The target is HPt domain-containing protein from *Legionella*, and the binder is an antibody Fv whose heavy (H:) and light (L:) chains are each numbered sequentially along the sequence shown.

Target sequence: MTNSSTPNPSKNAQIFVPEEDLPANEEDLFKLSSFLILDTSEAIKFTLTEDMLAETLTLMLDSLSDEVTKMKQFHAQGDWEKTQAMAHKIKGGCVYVGTIRMKMACQYFERYWKAGHTDLLEKLYQQVLDTIEESIILIEKWRNNKQNS

Starting binder sequence: VH: DVQLQESGPSLVKPSQTLSLTCSVTGDSHKDQLFSWIRKFPGNRLEYMGFVFDQGIPDYNPSLKSRISITRDTSKNQYYLDLNSVTTEDTATYYCANGLKPYWGQGTLVTVSA VL: DIVLTQSPATLSVTPGNSVSLSCRASQSVFQFRHWYQQKSHESPRLLIKYLNDLESGIPSRFSGSGSGTDFTLSINSVETEDFGMYFCQQKLFSPFTFGGGTKLEIK

Predicted complex (target, then binder):
Amino acid sequence: MTNSSTPNPSKNAQIFVPEEDLPANEEDLFKLSSFLILDTSEAIKFTLTEDMLAETLTLMLDSLSDEVTKMKQFHAQGDWEKTQAMAHKIKGGCVYVGTIRMKMACQYFERYWKAGHTDLLEKLYQQVLDTIEESIILIEKWRNNKQNS
Amino acid sequence: DVQLQESGPSLVKPSQTLSLTCSVTGDSHKDQLFSWIRKFPGNRLEYMGFVFDQGIPDYNPSLKSRISITRDTSKNQYYLDLNSVTTEDTATYYCANGLKPYWGQGTLVTVSA
Amino acid sequence: DIVLTQSPATLSVTPGNSVSLSCRASQSVFQFRHWYQQKSHESPRLLIKYLNDLESGIPSRFSGSGSGTDFTLSINSVETEDFGMYFCQQKLFSPFTFGGGTKLEIK
């Protein structure tokens, strides 16, 4: 038996140990490319039509601006618990509209914090923002092509 | 670290196609948004277009009949083709990789008879 | 297209003084507003991302702020290395756009 670490329980000082909904390797937390940004064929199973998907995505985008603002405010206050709670709320909005990559970015950040880890919180938080921006770009492109086709 | 290098001609005649290559090297997570941006004389920046890691390009409407952005994933290279150039296409051309982008150093392309 | 209007076009400042550069968007782009610095013959350098998040390696004398359609880049105690062009950017709505730039020059 080679595990001799005596982790300090204060915050996230422990060695990275994968949990459910986290990848086995810590480096894989930042490899989101295997997830589609927007999976419309899966999302349409919930919304039944592309028009309803477009409407639902519009509602999500409207709420997202406020959620990002609050998340950035909590982050600026140094409040990781409230910051990740906003990511959890954003993740909840992703389930029915097929924004898979944004869901996974939020999930990795949330689960990393809940596991008591700290070293990568800032990087994971920035990944959430980057992935939200990327997702909005693709959603707007999809909606525009639909209106102009 | 990620490094980007633009390559291609520095002089192109009007009505020709401008073709540039961006080679990406270094430790990159290769599924980032990839862009071409240009800077005109007089310091105006124009975002020409981008391609997602899903391979679907988005072009500035001002260029959409003339522009093509493509990639070769096996070579980690990205390409810009701009058809039917005029002297107004004289600019420094940059490639950029990622949303917090690593930029190439830029290549000046002059369109002149 | 989202128009970003920067002002002033040129800002002359004595090193040690503080300045603010303004950018106004033709419509809200929420938090997806970025600032770049570009010196002569160099590539643009990201300073501020997502309205007010300082990019890694950028001195703390740089800060971003804004509300509604207006956003501001502030530089506390300008240093000689800060002179050059500054551009605001939005990457929320395609086509992505830059402001026309503000030249920061020595007074």
């Amino acid at each position: 038996m080679t595990n001799s670490s005596t982790p300090n329980p204060s915050k996230n000082a422990q060695i990275f140990v994968p949990e459910e909904d986290l990848p086995a390797n810590e480096e894989d937390l930042f490899k989101l490319s295997s997830f589609l940004i927007l999976d419309t064929s899966e999302a349409i199973k919930f919304t039944l039509t592309e028009d309803m998907l477009a409407e639902t995505l519009t509602l999500m985008l409207d709420s997202l601006s406020d959620e990002v603002t609050k998340m950035k405010q909590f982050h600026a206050q140094g409040d990781w618990e409230k910051t990740q709670a906003m990511a959890h709320k954003i993740k909840g909005g992703c389930v029915y509209v097929g924004t898979i990559r944004m869901k996974m970015a939020c999930q990795y950040f949330e689960r990393y914090w809940k596991a008591g880890h700290t070293d990568l919180l800032e990087k994971l938080y920035q990944q959430v923002l980057d992935t939200i921006e990327e997702s909005i770009i693709l959603i707007e492109k999809w909606r525009n092509n639909k209106q102009n086709s | 670290d990620v490094q980007l290098q633009e390559s291609g001609p520095s002089l192109v005649k009007p009505s020709q196609t401008l073709s540039l290559t961006c080679s990406v090297t270094g430790d990159s997570h290769k599924d980032q948004l990839f862009s071409w941006i240009r800077k005109f004389p007089g310091n105006r920046l124009e975002y020409m277009g981008f391609v997602f890691d899903q391979g679907i390009p988005d072009y500035n409407p001002s260029l959409k009949s003339r522009i093509s952005i493509t990639r070769d994933t096996s070579k980690n290279q990205y390409y810009l083709d701009l058809n039917s150039v005029t002297t107004e296409d004289t600019a420094t051309y940059y490639c950029a990789n990622g949303l917090k982008p690593y930029w190439g150093q830029g290549t000046l392309v002059t369109v002149s008879a | 297209d989202i128009v970003l209007t920067q002002s002033p076009a040129t800002l002359s400042v004595t090193p040690g003084n503080s300045v603010s550069l303004s950018c106004r968007a033709s419509q809200s782009v929420f938090q997806f507003r970025h600032w770049y610095q570009q010196k002569s013959h160099e590539s643009p350098r990201l300073l501020i991302k997502y309205l007010n998040d300082l990019e890694s390696g950028i001195p703390s004398r740089f800060s971003g702020s804004g509300s509604g359609t207006d956003f501001t880049l502030s530089i506390n105690s300008v240093e000689t290395e800060d002179f050059g062009m500054y551009f605001c950017q939005q990457k929320l709505f395609s086509p992505f756009t830059f402001g026309g730039g503000t030249k920061l020059e020595i007074k």

Every structure and every outcome here is computed, not measured: each effect is a comparison of how favorably a structure prediction model rated the interfaces of two designs.

The first mutant carried H:D31G, a substitution in CDR-H1 of the starting design, which served as the first reference. Binding by the H:D31G variant was predicted to surpass that of the reference. H:D31 had rested against target S33; the glycine came only marginally near target S33 and R101. The gain therefore did not come from new side-chain contacts. One inference is that a residue with almost no bulk suits this spot. H:D31G was carried forward as the new reference.

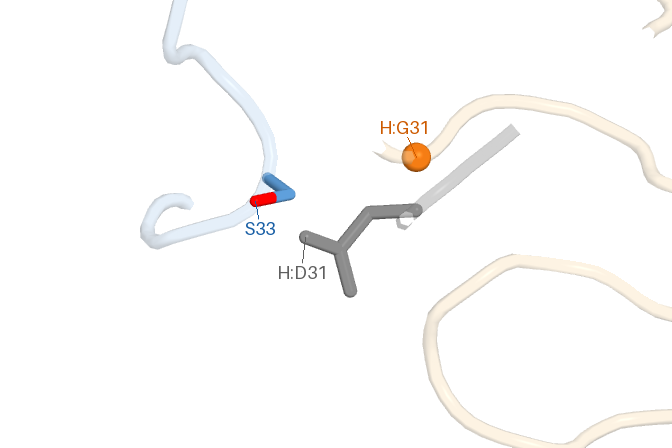
H:D31G beside target S33, with the old side chain in gray, the new one in orange and the target's residues in blue. Only one of the repeated predictions is pictured each time, with dashes for its possible hydrogen bonds; the description keeps to bonds found in a majority of the models.

The next mutant tested L:S94H in CDR-L3. Think of L:S94H as a predicted downgrade to binding. Neither the serine nor the histidine held a lasting contact with the target, so the contacts do not explain the result. Histidine is much larger than serine, and its bulk may have been awkward here, but that is only an inference. The reference kept its serine.

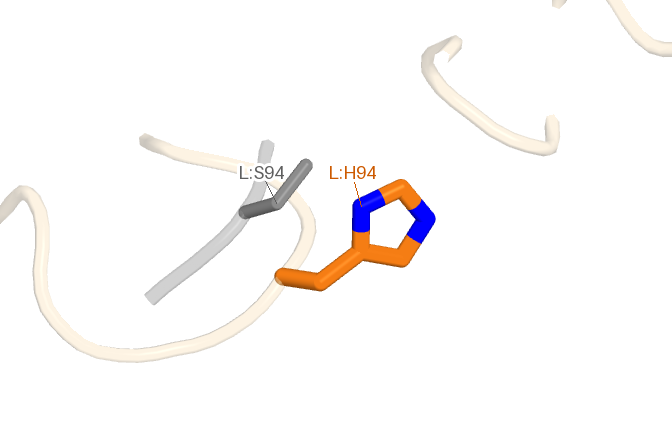
L:S94H, where no target residue lies close enough to be drawn.

Two CDR-H2 substitutions were then made together, H:I56W/H:D58Y. What was modeled in this case was a double change, and it appeared to impair binding to the target. In the reference, H:I56 packed against target K141 and H:D58 formed a salt bridge with the same lysine. In the mutant, H:W56 met target K141 through a backbone hydrogen bond, while H:Y58 packed on it without any charge pairing. Elsewhere, H:G31 gained a backbone hydrogen bond to target R101 and H:Q54 gained one to the backbone of target L38, but the salt bridge from H:D53 to target R101 was lost, as was the packing of L:K91 on target E133. Losing a negative charge beside a lysine probably hurt, though the pair cannot be separated. The reference did not change.

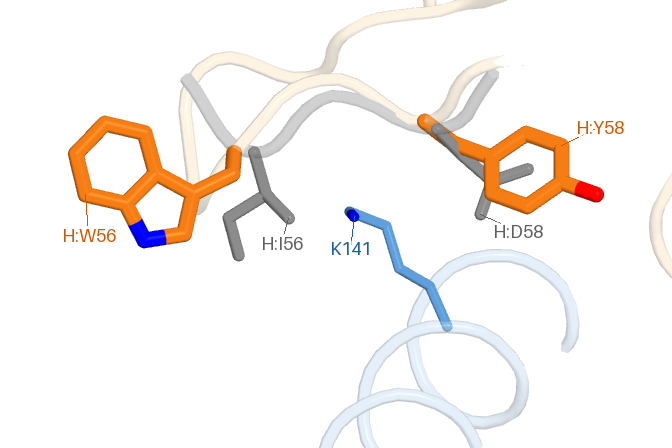
H:I56W/H:D58Y near target K141, with the old binder laid onto the new pose.

H:H29I came next, in CDR-H1. Under H:H29I, predicted affinity for the target held steady. H:H29 had packed on target F30, and the isoleucine found no stable partner. The rest of the interface shifted as well: H:G31 gained a backbone hydrogen bond to target R101, and H:Q54 gained bonds to the backbones of target I37 and L38, while H:D53 lost its salt bridge with target R101 and H:I56 its packing on target K141. These gains and losses may have roughly cancelled. The histidine stayed in the reference.

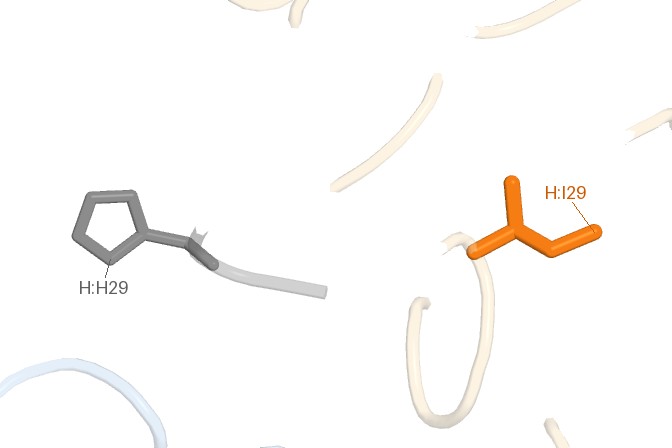
H:H29I with the old binder laid onto the new pose, where no target residue is close enough to be drawn.

L:N52Q altered CDR-L2. Binding by the L:N52Q variant was predicted to trail that of the reference. H-bonding was the issue on display: L:N52 had bonded to target K72, and L:Q52 made no lasting contact. Both side chains end in the same amide, but glutamine is longer, so the likely lesson is that length matters at this position. The asparagine was retained.

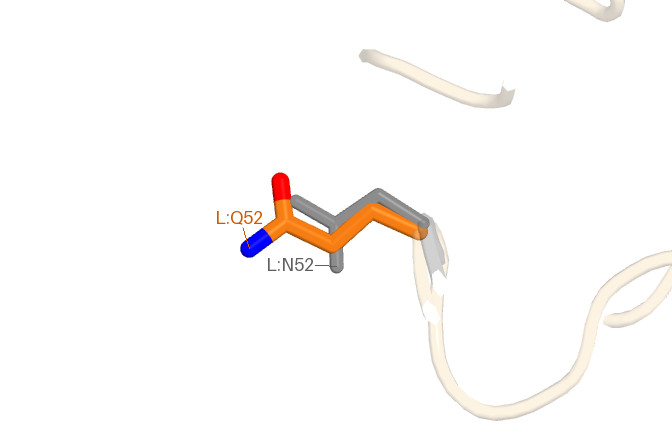
L:N52Q with the old binder laid onto the new pose, where no target residue is close enough to be drawn.

The following mutant, H:D58K, returned to CDR-H2 and reversed the charge there. Think of H:D58K as a large predicted downgrade to binding. The reference paired H:D58 with target K141 in a salt bridge; with lysine in its place, the model could not settle on a trustworthy arrangement of the complex, so its contacts should not be read closely. Two positive charges facing each other would be expected to repel, which is the plainest inference. The aspartate remained in the reference.

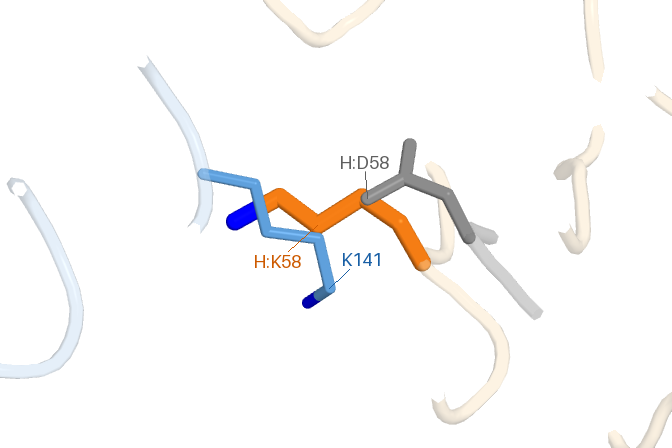
H:D58K near target K141.

A mutant with one substitution in each chain followed: H:F52Y in CDR-H2 and L:F96I in CDR-L3. What was modeled in this case was H:F52Y/L:F96I, and it appeared to enhance binding to the target. H:F52 had packed on target I37, I137 and L138. H:Y52 kept the packing on I37 and L138 and added a side-chain hydrogen bond to the backbone of target I37. L:F96 had packed on target I137, which L:I96 only grazed. CDR-H1 drew in, with backbone hydrogen bonds from H:K30 to target S33 and from H:G31 to target R101, and with H:L33 packing on target I37. Against this, H:D53 lost its salt bridge with target R101, H:D58 lost its own with target K141, and H:L99 no longer packed on target D130. The tyrosine's added polar group may have helped, but the two substitutions were not tested apart. Both entered the new reference.

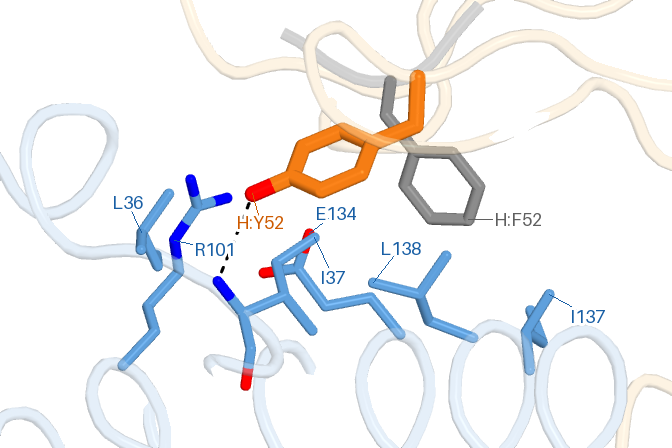
H:F52Y among target L36, I37, R101, E134, I137 and L138.

The next mutant, H:Y52F/L:F30Y, put phenylalanine back at H:52 and changed a CDR-L1 residue. Under H:Y52F/L:F30Y, predicted affinity for the target held steady. H:F52 lost the hydrogen bond to the backbone of target I37 but packed on target I137 as well as I37 and L138. L:Y30 packed on target S65, just as L:F30 had. The three CDR-H1 contacts gained in the previous mutant disappeared, while the salt bridge from H:D53 to target R101 returned, along with a like-charge approach to target E134, and H:P57 gained a backbone hydrogen bond to target K141. Since two changes came together, one could be masking the other. The reference kept H:Y52 and L:F30.

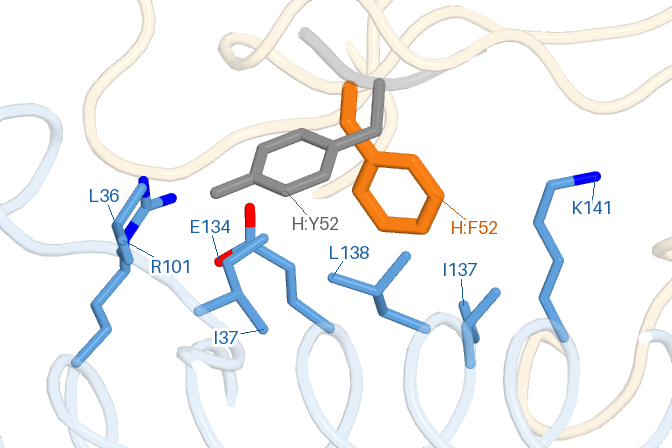
H:Y52F among target L36, I37, R101, E134, I137, L138 and K141.

H:S28D was tried at the edge of CDR-H1. Binding by the H:S28D variant was predicted to resemble that of the reference. H:S28 had only brushed target S33; H:D28 bonded to it by hydrogen bond and also packed on target K31, a sensible neighbor for a negative charge. In CDR-L3, L:L92, L:F93 and L:I96 picked up packing on target E133, E140 and I137 respectively. H:L33, however, came away from target I37, and L:Q31 from target T69. The local gains may have been offset by these losses. The serine stayed.

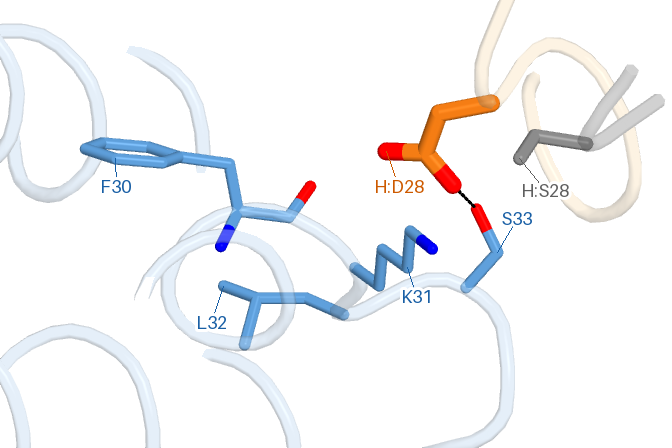
H:S28D near target F30, K31, L32 and S33.

H:L33Y in CDR-H1 was paired with L:K91L in CDR-L3. Think of H:L33Y/L:K91L as a large predicted downgrade to binding. H:L33 had packed on target I37, and the tyrosine held nothing steadily. L:K91 had both packed on target E133 and formed a salt bridge with it; the leucine kept only the packing. The backbone hydrogen bonds from H:K30 and H:G31 vanished too, as did the bond from H:Y52 to the backbone of target I37. Giving up a charge pair is a likely part of the cost, but its share is unknown. The reference was unchanged.

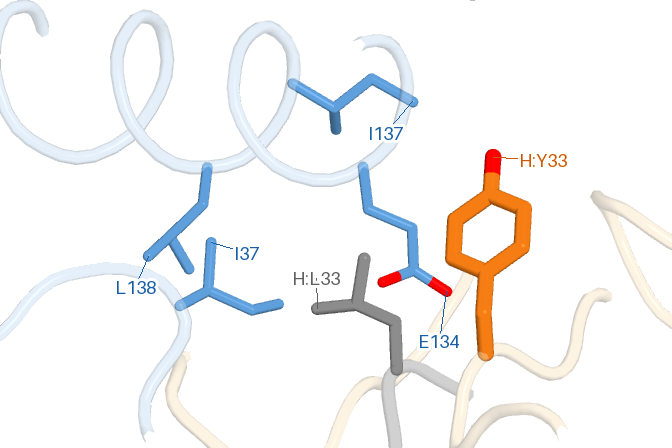
H:L33Y near target I37, E134, I137 and L138.

H:L99H changed the middle of CDR-H3. What was modeled in this case was H:L99H, and it appeared to leave binding to the target essentially unaffected. H:L99 had only skimmed target E134, whereas H:H99 packed on target D130 and E134 and formed a hydrogen bond with E134. Histidine's polar ring suits an acidic neighborhood. Yet H:K30 lost its backbone bond to target S33 and H:L33 its packing on target I37, which may have used up the benefit. The leucine was kept.

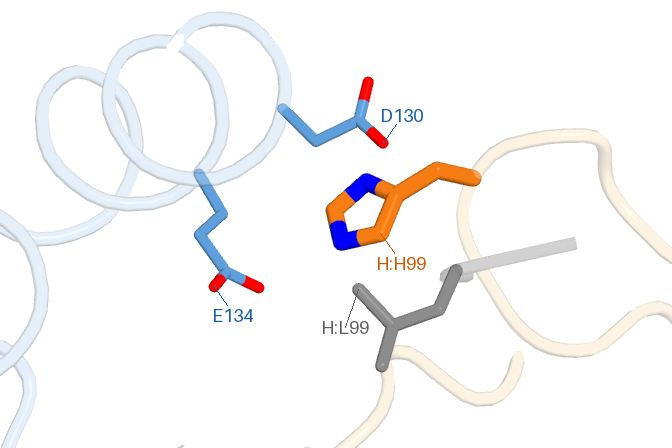
H:L99H near target D130 and E134, with the old binder laid onto the new pose.

H:G31S revisited the CDR-H1 glycine. Under H:G31S, predicted affinity for the target went down. The glycine had made a backbone hydrogen bond to target R101; the serine bonded to target E134 instead. H:D58 regained its salt bridge with target K141, but H:K30 lost its bond to target S33, H:L33 its packing on target I37, and H:Y52 its bond to the backbone of target I37. Even a small side chain may disturb the way this loop settles, an inference that also fits the earlier aspartate. The glycine stayed in the reference.

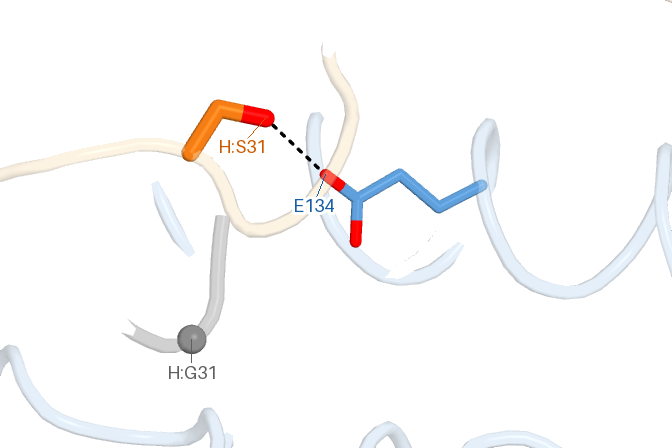
H:G31S near target E134, with the old binder laid onto the new pose.

H:F50W enlarged an aromatic residue in CDR-H2. Binding by the H:F50W variant was predicted to resemble that of the reference. H:F50 had packed on target I137, L138 and K141; the tryptophan kept the last two. H:P57 and H:D58 gained a backbone hydrogen bond and a salt bridge to target K141, and L:I96 packed on target I137, while L:Q31 left target T69 and L:Y50 no longer packed on target K72. Extra size seems to have been tolerated here without being rewarded. The phenylalanine stayed.

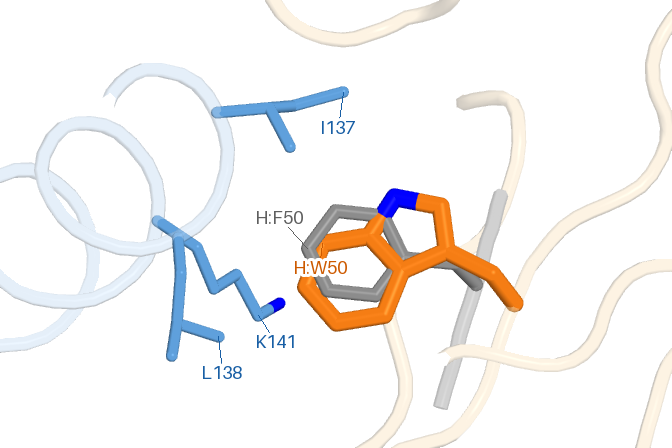
H:F50W near target I137, L138 and K141.

L:F30W then enlarged an aromatic residue in CDR-L1. Think of L:F30W as a predicted upgrade to binding. L:F30 had packed on target S65 alone; L:W30 reached target L64, S65 and I136. H:P57 gained a backbone hydrogen bond to target K141, L:L92 packed on target E133, and L:F93 on target E140. L:Q31 let go of target V68 and T69, and L:F32 of target I136. The wider ring probably covers more of the greasy surface here. L:F30W joined the reference.

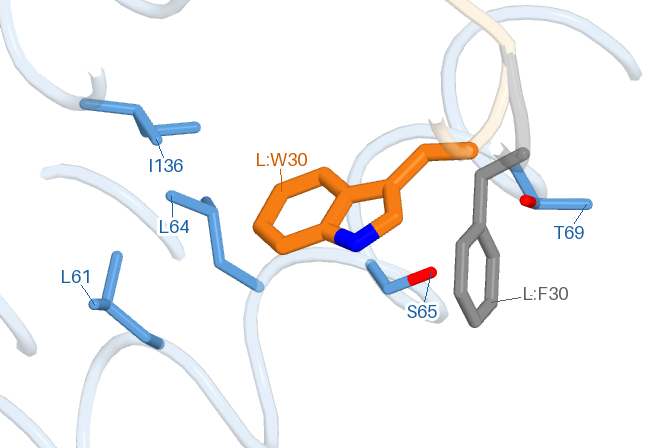
L:F30W among target L61, L64, S65, T69 and I136.

H:Q32R placed a positive charge in CDR-H1. What was modeled in this case was H:Q32R, and it appeared to leave binding to the target about where it was. Both the glutamine and the arginine made only slight contact with target S33, and no other contact changed. A side chain so marginal to the interface would be expected to matter little. The glutamine was retained.

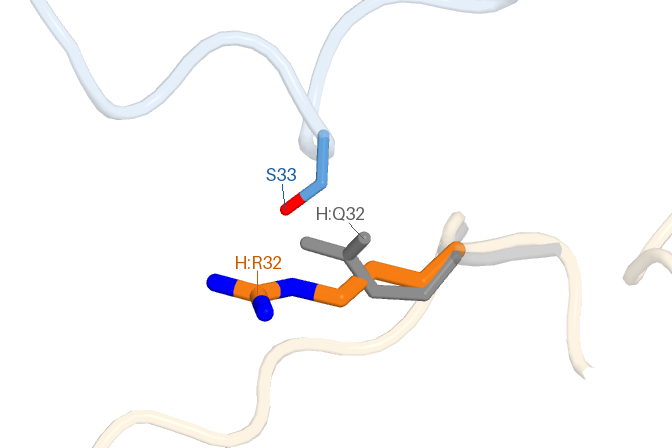
H:Q32R near target S33.

L:S94H was tried again, now on the updated reference. Under L:S94H, predicted affinity for the target went down. This time L:S94 had been packing on target I137, and the histidine merely approached target N144. L:Q31 and L:F32 gained packing on target V68 and I136, but H:L33 lost target E134, H:P57 its backbone bond to target K141, and L:K49 its packing on target Q126. As before, histidine may simply be too bulky. The serine stayed.

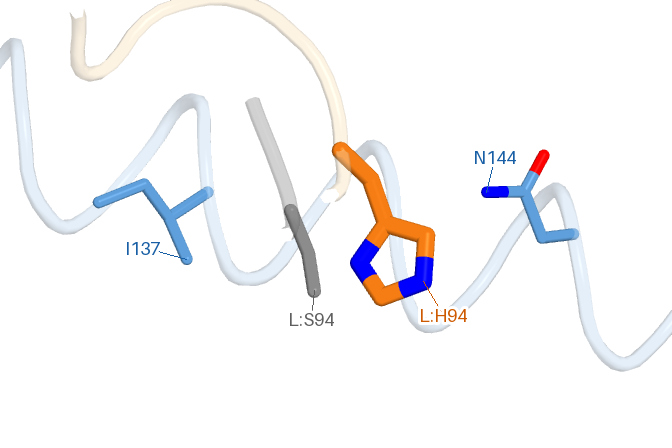
L:S94H near target I137 and N144.

The overall best design was therefore the starting antibody with H:D31G/H:F52Y/L:F30W/L:F96I, predicted to bind far better than the start.

Final binder sequence: VH: DVQLQESGPSLVKPSQTLSLTCSVTGDSHKGQLFSWIRKFPGNRLEYMGFVYDQGIPDYNPSLKSRISITRDTSKNQYYLDLNSVTTEDTATYYCANGLKPYWGQGTLVTVSA VL: DIVLTQSPATLSVTPGNSVSLSCRASQSVWQFRHWYQQKSHESPRLLIKYLNDLESGIPSRFSGSGSGTDFTLSINSVETEDFGMYFCQQKLFSPITFGGGTKLEIK

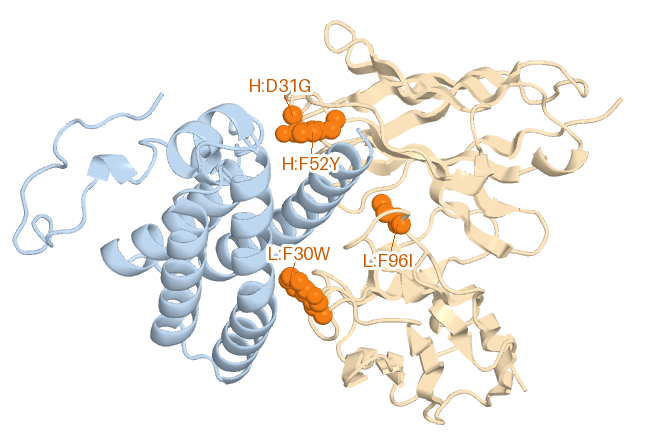
The whole final complex, with the target in pale blue, the binder in pale orange and the side chains that differ from the start as orange spheres.

What this target wants, as far as the predictions show, is a binder that combines greasy packing with well-placed charge. The heavy chain covers target I37, I137 and L138 with H:L33, H:F50 and H:Y52, while L:W30, L:F32 and L:L92 pack along target L64, I132 and I136. At L:30 the predictions favor a broad aromatic, with tryptophan ahead of phenylalanine. At H:50, phenylalanine and tryptophan looked interchangeable.

Around this lie charged residues. Target K141 favors an acid at H:58, and lysine there was strongly disfavored; tyrosine also fared worse, though only alongside H:I56W. Target K72 is met by L:D53 and by L:N52, where the longer glutamine was disfavored. Target E133 is paired with L:K91. Losing that charge came with a large predicted drop, but H:L33Y was present too, so neither position is settled.

Small residues matter as well: glycine at H:31 was favored over both aspartate and serine, and serine at L:94 over histidine on two different backgrounds. The benefit of H:F52Y and L:F96I is known only for the pair. Positions H:28, H:29, H:32 and H:99 tolerated the single changes tried, so they offer freedom more than affinity. Above all, the predictions advise against placing positive charge beside target K141, adding bulk at H:31 or L:94, and judging a substitution by its new local contacts alone, since several gained contacts without any predicted gain in binding.